User: How can a nanobody grip a largely helical site where oily and aromatic side chains sit among arginines, without burying charges that have no partner? The target is a Complex 1 LYR protein domain-containing protein from Chloropicon.

Target: MASSTQVGHLFRQYMRAAQKFPDVNVREFLKRRGREEFRKHANETDGTKLKKIITEGEKSIAMIERTSLVYGIYAPKHPSVLMK

Starting nanobody: QVQLQESGGGLVQPGGSLRLSCAASGSTFTMLRSGWYRQVPGKERELVATILFFGYTTFADSARGRFTISRGNAKNTVYLQMNNLKPEDTAVYYCWSIFSGLGVEPTWGQGTQVTVSS

A model of the two together, with the target as the first chain:
């Protein structure tokens, strides 16, 4: 069953993922959002709601990690002439 | 095979607004990073705005405060809301996106013309 201990662990995982993002401004954005989201749920005790918080948090961490991979190395180039 | 289609361009008077749309089709891959470039003939292309999957946005100085960028609820659409348009905003606007699962090169749309004329 989901618990407040699991939510605390999830928050730490989220913050570690955010810290690894290659751009400082994005890191601070993610950290601010994370603090706000976890603070919103600090007093949540309903097991069904806690499970949803855990599931959504895990999805967020995964998407941060995927976006990190494409952000700092593969900035879009000019749409060079499409060979027109 | 993923394609991007822009829409919403057109002719507008100075001070007016337009909302550009960029829709992906042909795949369920997630847009990880997307944005808009614009090009005035004979000039270098300018990056106008970008958005990341989780909502972080950036803007060129020329667009800051007048334009906003957002993602649609379906995750496969990106919008550029352009307010207080000026003749200098006249250009072809190109959407681009990097999708999860399709490597690291962006997919580009074909462009939509925006003309701001007094």

Advisor: It has to match both shape and chemistry. All structures and binding effects here are computed, and none has been tested experimentally. Numbering is sequential along each chain, not by an antibody scheme. Each trial mutates the binder and is compared with the baseline, the best design so far.

User: What does tyrosine do in place of Val104, a CDR3 residue touching the target's Tyr74?

Advisor: It is predicted to be harmless. The pose shifts and the ring reaches the target's Val70 as well as Tyr74, but with no clear gain, so the baseline stays.

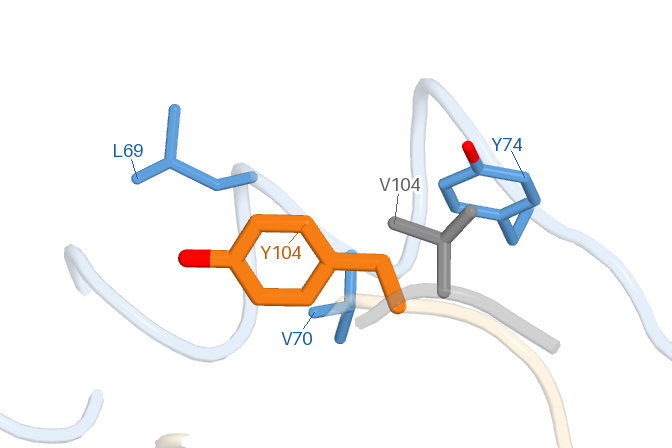
Tyrosine in place of Val104 near the target's Val70 and Tyr74, with the old side chain gray, the new one orange and target residues blue. In every panel, a dashed line is a polar contact in that particular model; the discussion ignores those that don't recur across predictions.

User: How about proline in place of CDR1's Arg33 and tryptophan in place of CDR2's Tyr56? The arginine touches the target's Tyr71 and Pro76, the tyrosine its Asn25, Val26 and Phe29.

Advisor: Predicted affinity falls sharply, and no reliable binding arrangement emerges. Proline may distort the backbone, or tryptophan may be too bulky.

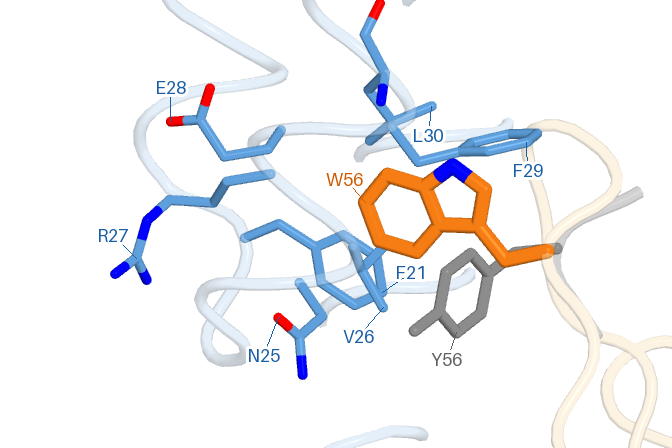
Tryptophan in place of Tyr56, overlaid on the earlier pose, near the target's Asn25, Val26 and Phe29.

User: Leu52 in CDR2 nestles among the target's Phe21, Val26, Thr67 and Tyr71. What if arginine takes its place?

Advisor: That is predicted to be harmful. The binder docks differently, with the arginine forming a salt bridge to the target's Glu65. The largely nonpolar pocket probably cannot accommodate a charge.

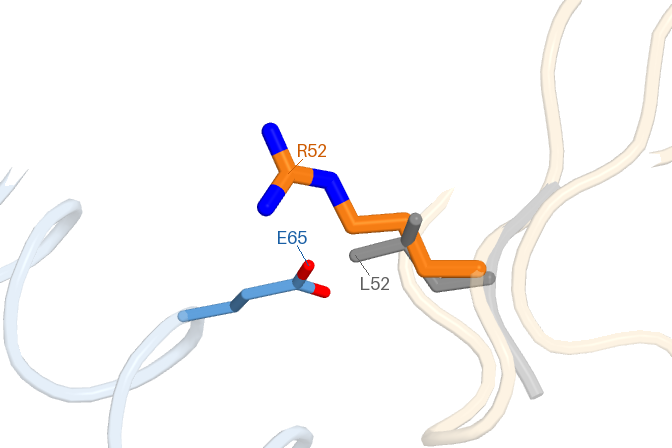
Arginine in place of Leu52 near the target's Glu65, with the old binder overlaid on the new pose.

User: And asparagine in place of Leu52, in that same pocket?

Advisor: Predicted affinity falls steeply, and the docking becomes uncertain. Asparagine is near leucine in size, so its polarity is the likely problem.

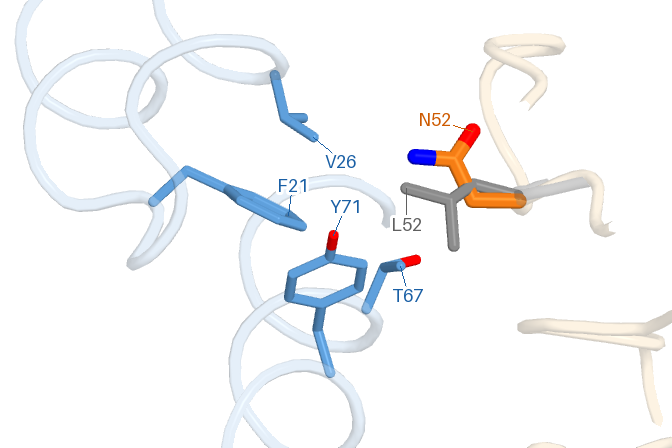
Asparagine in place of Leu52, overlaid on the earlier pose, near the target's Phe21, Val26, Thr67 and Tyr71.

User: What about leucine in place of the binder's Arg33, beside the target's Tyr71 and Pro76?

Advisor: Predicted affinity rises, and this becomes the baseline. The pose shifts and the leucine meets the target's Leu82. The binder's Leu47 gains the target's Val81, and its Phe53 gains Ile64 and Thr67, though its Phe54 loses Ile64. Removing a charge from these oily surroundings plausibly lets the surfaces settle together.

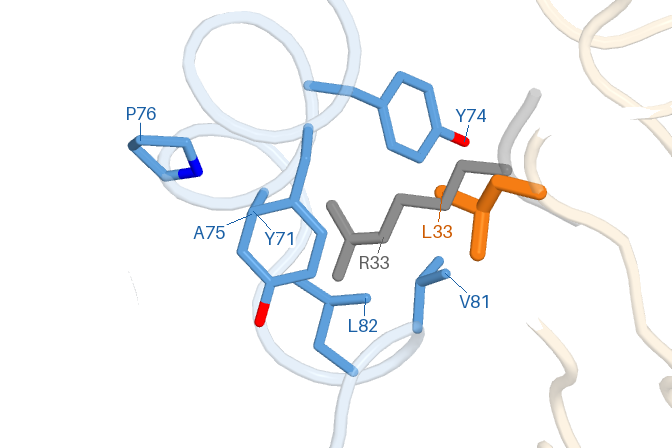
Leucine in place of Arg33 near the target's Tyr71, Pro76 and Leu82.

User: Ser100 in CDR3 only grazes the target's Met63 and Arg66. What does aspartate do in its place?

Advisor: It is predicted to be helpful and joins Leu33 in the baseline. The aspartate forms a salt bridge with the target's Arg66, which probably explains the gain, and the binder's Phe54 regains the target's Ile64.

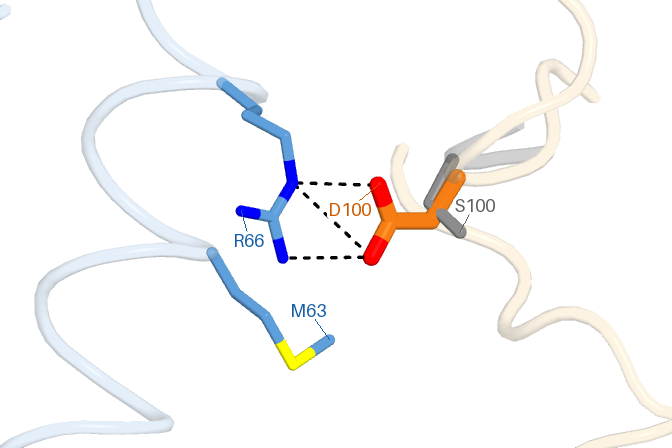
Aspartate in place of Ser100 near the target's Met63 and Arg66.

User: How does asparagine fare in place of Tyr56, which lies against the target's Asn25, Val26 and Phe29?

Advisor: It is predicted to be very harmful, leaving no dependable pose. A small amide probably cannot cover the valine and phenylalanine as the ring does.

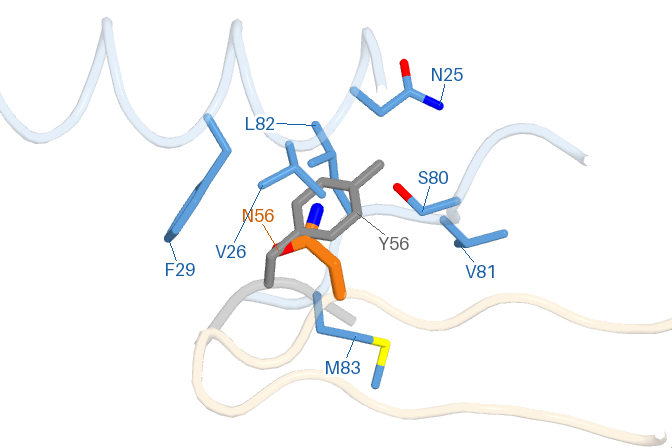
Asparagine in place of Tyr56, with the target's Asn25, Val26, Phe29 and Leu82.

User: Suppose aspartate goes in place of CDR1's Leu32 and threonine in place of Val104. In this baseline they touch the target's Arg66 and Ile73, respectively.

Advisor: Predicted affinity falls a long way. The aspartate pairs with the target's Arg66, and the threonine meets its Arg66, Leu69 and Val70. But the pose shifts, and the binder's Phe54 loses the target's Phe21 and Val26. The salt bridge seems a poor trade for that packing.

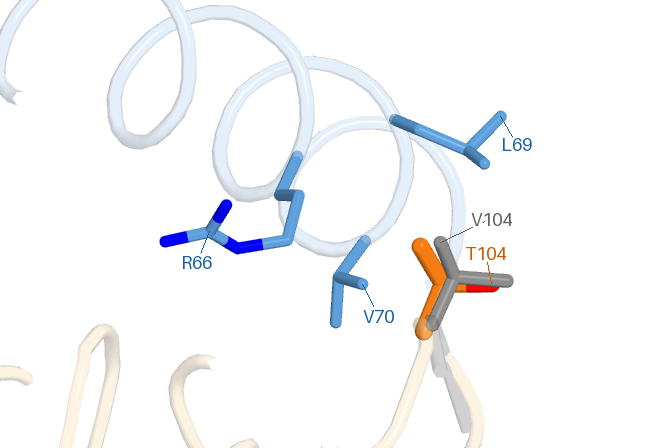
Threonine in place of Val104 near the target's Arg66, Leu69 and Val70, with the old binder overlaid on the new pose.

User: What about tryptophan in place of Leu52, now against the target's Phe21, Val26 and Tyr71?

Advisor: Predicted affinity falls heavily, with no credible pose. Alongside the arginine and asparagine trials, this suggests the pocket limits size as well as polarity.

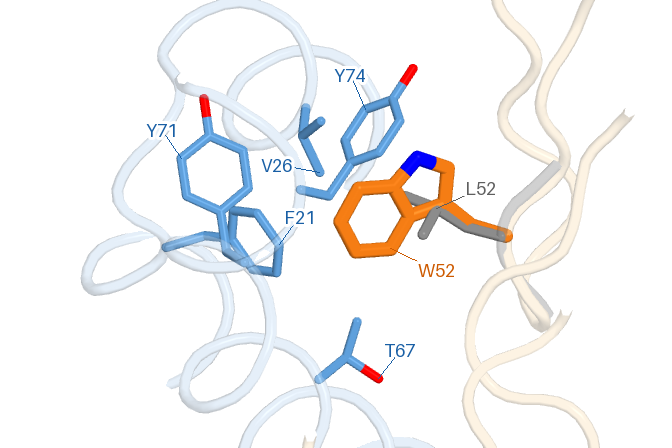
Tryptophan in place of Leu52 near the target's Phe21, Val26 and Tyr71.

User: And isoleucine in place of Thr30, with proline in place of Thr50? The first, in CDR1, touches the target's Met63; the second, in CDR2, has no consistent contact.

Advisor: The pair is predicted to be strongly harmful. Isoleucine keeps the target's Met63 and proline reaches its Leu82, so the contacts don't explain the loss. Proline may disturb the binder's own strand.

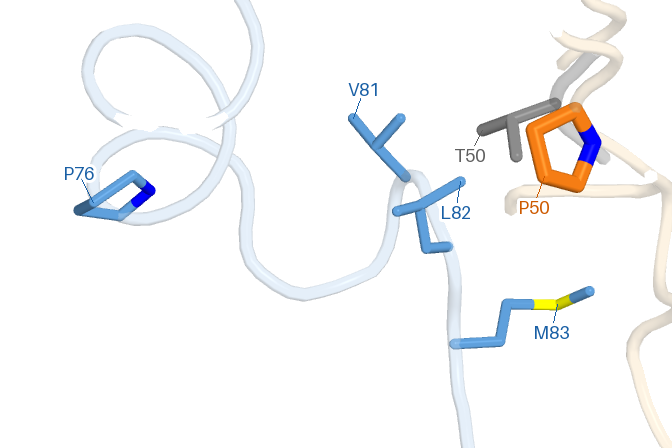
Proline in place of Thr50 near the target's Val81 and Leu82.

User: What happens with tryptophan in place of Leu32, next to the target's Arg66?

Advisor: Predicted affinity falls sharply, and the binder has no convincing placement. The double ring may be too large to fit against this helix.

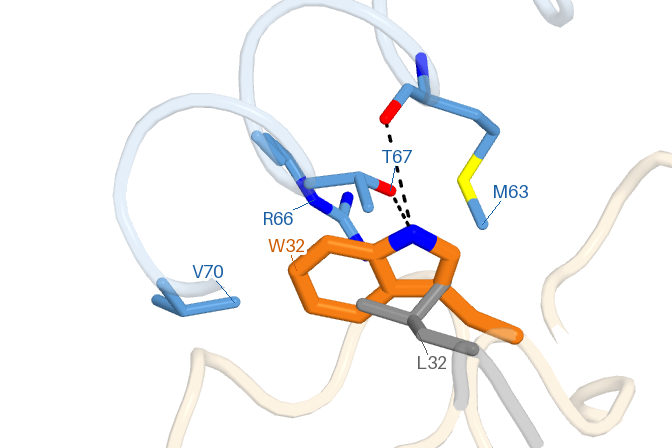
Tryptophan in place of Leu32 near the target's Met63, Arg66 and Val70.

User: Ile98 in CDR3 rests on the target's Val70 and Tyr74. How does arginine do in its place?

Advisor: It is predicted to be very harmful. Arginine keeps both neighbors and hydrogen-bonds to the backbone of Tyr74, but the pose shifts and the binder's Phe53 loses the target's Ile64 and Thr67. One hydrogen bond probably cannot repay placing a charge on this nonpolar patch.

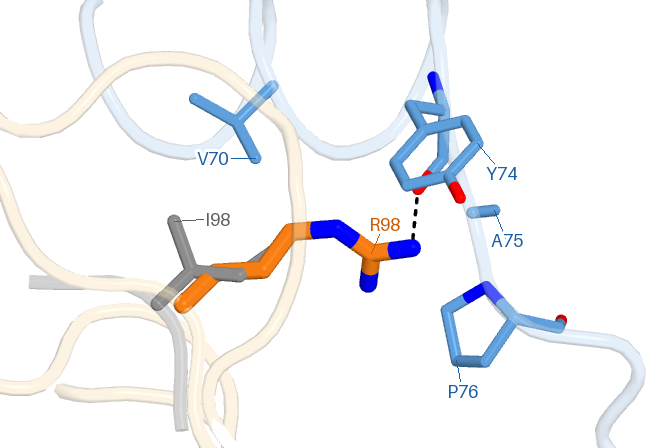
Arginine in place of Ile98 near the target's Val70 and Tyr74.

User: What about tryptophan in place of Leu32, by the target's Arg66, plus isoleucine in place of Thr50, which lacks a regular partner?

Advisor: Predicted affinity falls far, with no trustworthy pose. Tryptophan alone does the same, so this says little about isoleucine.

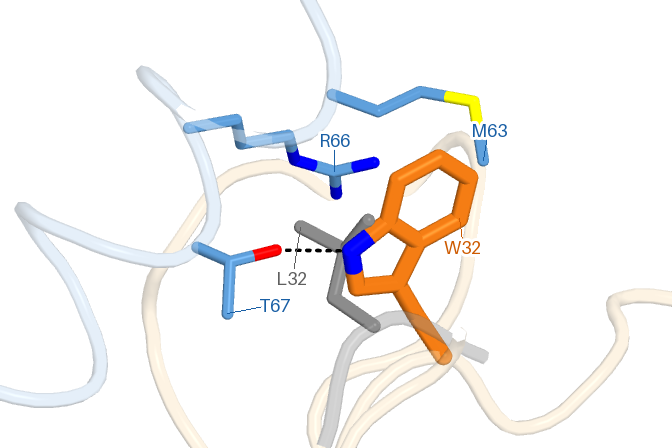
Tryptophan in place of Leu32 near the target's Met63, Arg66 and Thr67.

User: And phenylalanine in place of Leu32, with tyrosine in place of CDR2's Phe53? The leucine touches the target's Arg66, and Phe53 touches the target's Met63, Ile64 and Thr67.

Advisor: Together they are predicted to be severely harmful, and the docking is unresolved. Crowding at position 32 would fit the tryptophan result, but the added hydroxyl could also be responsible.

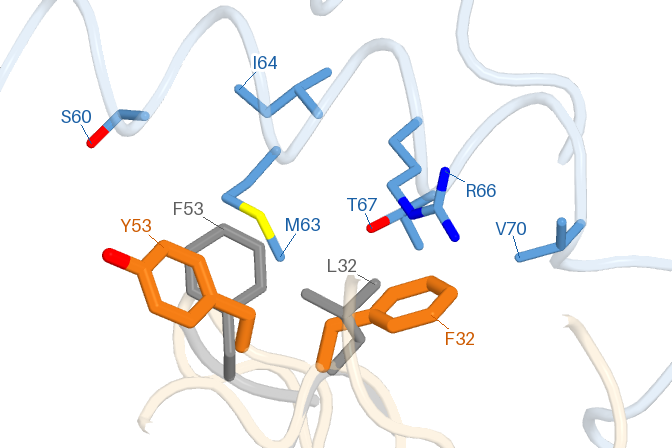
Phenylalanine in place of Leu32 and tyrosine in place of Phe53, near the target's Met63, Ile64, Arg66 and Thr67.

User: What does threonine do alone in place of Val104, against the target's Ile73?

Advisor: It is predicted to be harmless, and the baseline stays. Threonine has valine's shape and keeps the contact. That points to Asp32 as the likely trouble in their earlier pairing.

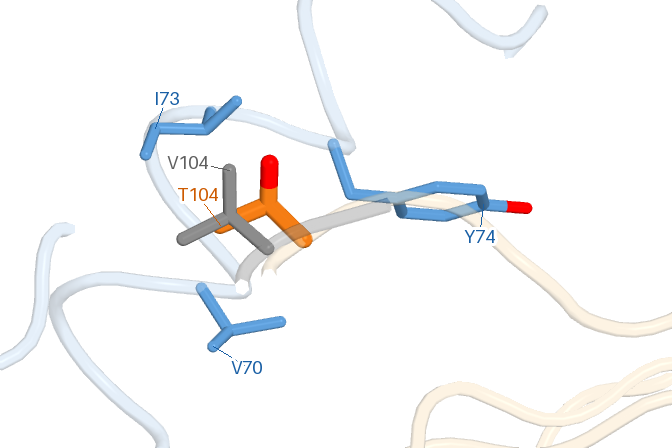
Threonine in place of Val104 near the target's Ile73.

User: How about serine in place of Phe53 and aspartate in place of Tyr56? One ring covers the target's Met63, Ile64 and Thr67, the other its Asn25, Val26 and Phe29.

Advisor: Predicted affinity falls steeply, and no well-defined complex results. Losing the ring at position 56 may be enough, given the asparagine trial, but serine's share is unknown.

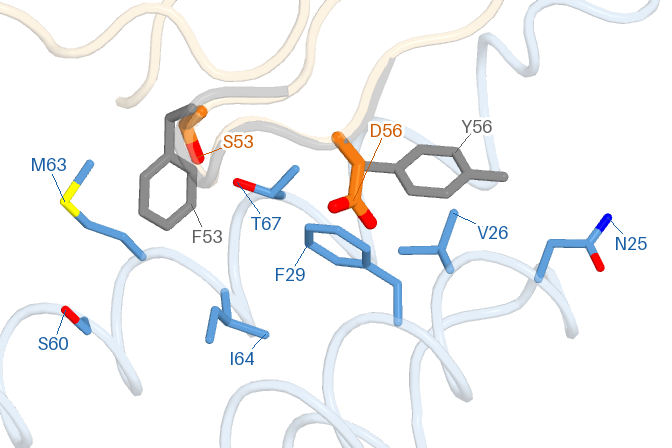
Serine in place of Phe53 and aspartate in place of Tyr56, overlaid on the earlier pose, near the target's Val26, Phe29, Met63 and Thr67.

User: What about valine in place of Leu33 and methionine in place of CDR2's Gly55? The leucine now just brushes the target's Tyr71 and Tyr74, and the glycine its Phe29 and Arg33.

Advisor: This is predicted to be very harmful. Valine only skims the target's Thr67 and Val70, methionine finds no stable partner, and the binder's Phe53 loses the target's Ile64 and Thr67. Valine may be too short, or the loop may need glycine's flexibility.

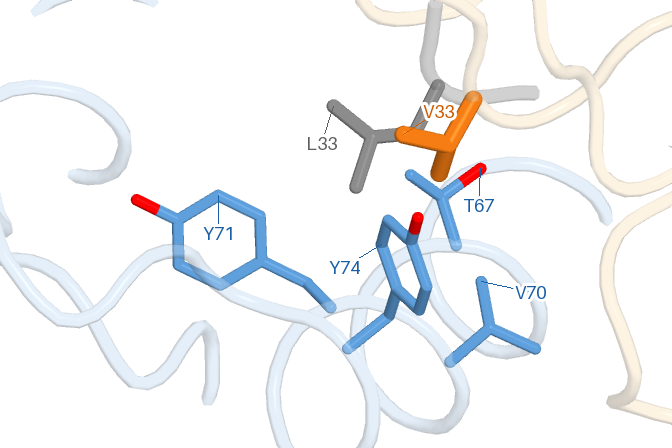
Valine in place of Leu33 near the target's Thr67, Val70, Tyr71 and Tyr74.

User: And isoleucine in place of Leu32, with glutamate in place of Leu33? The first touches the target's Arg66, and the second lightly meets its Tyr71 and Tyr74.

Advisor: Predicted affinity falls markedly. Isoleucine contacts the target's Met63 and Val70, while glutamate hardly reaches its Val70 and Tyr71. The binder's Phe53 again loses the target's Ile64 and Thr67. An unpaired charge is a plausible cause, though isoleucine's branching may contribute.

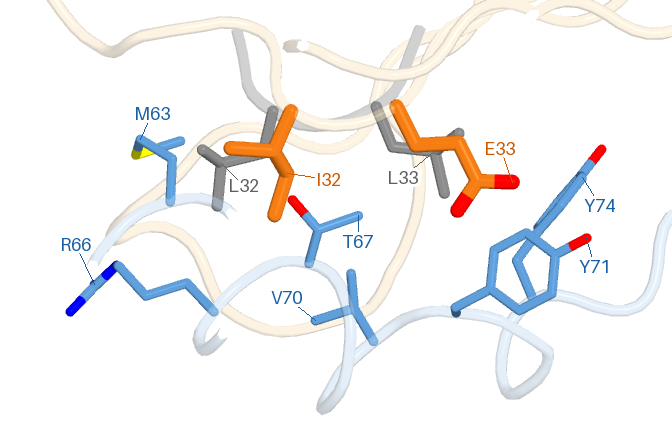
Isoleucine in place of Leu32 and glutamate in place of Leu33, near the target's Met63, Arg66, Val70 and Tyr71.

User: What about methionine in place of Leu33 and serine in place of Phe53? The leucine grazes the target's Tyr71 and Tyr74, and the ring lies on its Met63, Ile64 and Thr67.

Advisor: Predicted affinity rises, making this the baseline. Methionine fits against the target's Tyr71, Tyr74 and Leu82, while serine keeps its Met63 and hydrogen-bonds to its Thr67. The binder's Leu52 and Phe54 also gain Thr67. A longer, flexible chain and a smaller neighbor may allow closer seating, but neither mutation can be credited alone.

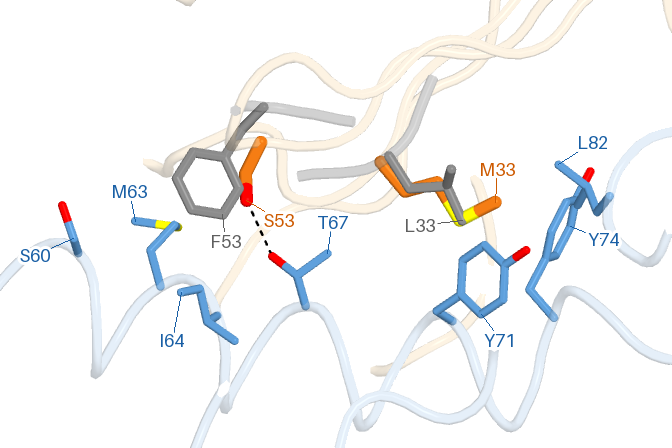
Methionine in place of Leu33 and serine in place of Phe53, near the target's Met63, Thr67, Tyr71, Tyr74 and Leu82.

User: Which design is best overall, and what does this target want?

Advisor: The design carrying Met33, Ser53 and Asp100 has a confidently modeled interface and far higher predicted affinity than the start.

Final nanobody: QVQLQESGGGLVQPGGSLRLSCAASGSTFTMLMSGWYRQVPGKERELVATILSFGYTTFADSARGRFTISRGNAKNTVYLQMNNLKPEDTAVYYCWSIFDGLGVEPTWGQGTQVTVSS

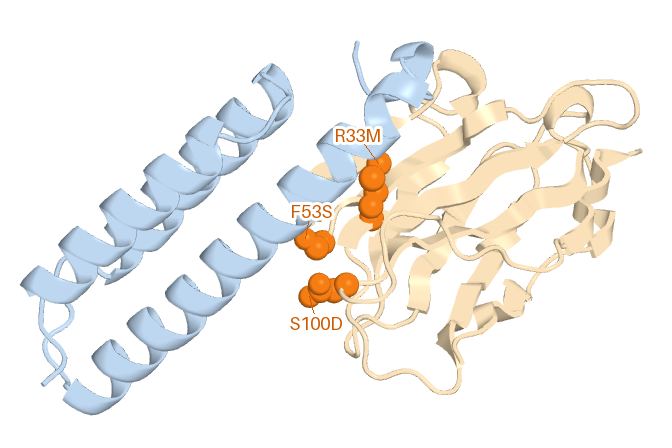
The whole final complex, with the target pale blue, the binder pale orange and side chains that differ from the start as orange spheres.

The predictions favor a nonpolar core in CDR2: the binder's Leu52, Phe54 and Tyr56 covering the target's patch around Phe21, Val26 and Phe29. Leucine's size suits position 52, and a ring seems important at 56. The binder's Leu32 and Ile98 cover the target's Val70, while its framework Tyr37 and Leu47 meet the target's tail around His78.

They also favor a flexible, nonpolar chain at binder position 33, toward the target's Tyr71, Tyr74 and Leu82, and aspartate at 100 to pair with its Arg66. Binder position 53 can be small and hydrogen-bonding, at least alongside Met33, and 104 is tolerant. They disfavor tryptophan at binder positions 32 and 52, small polar residues at 52 and 56, and arginine at 33, 52 or 98, even when it offers a new polar contact.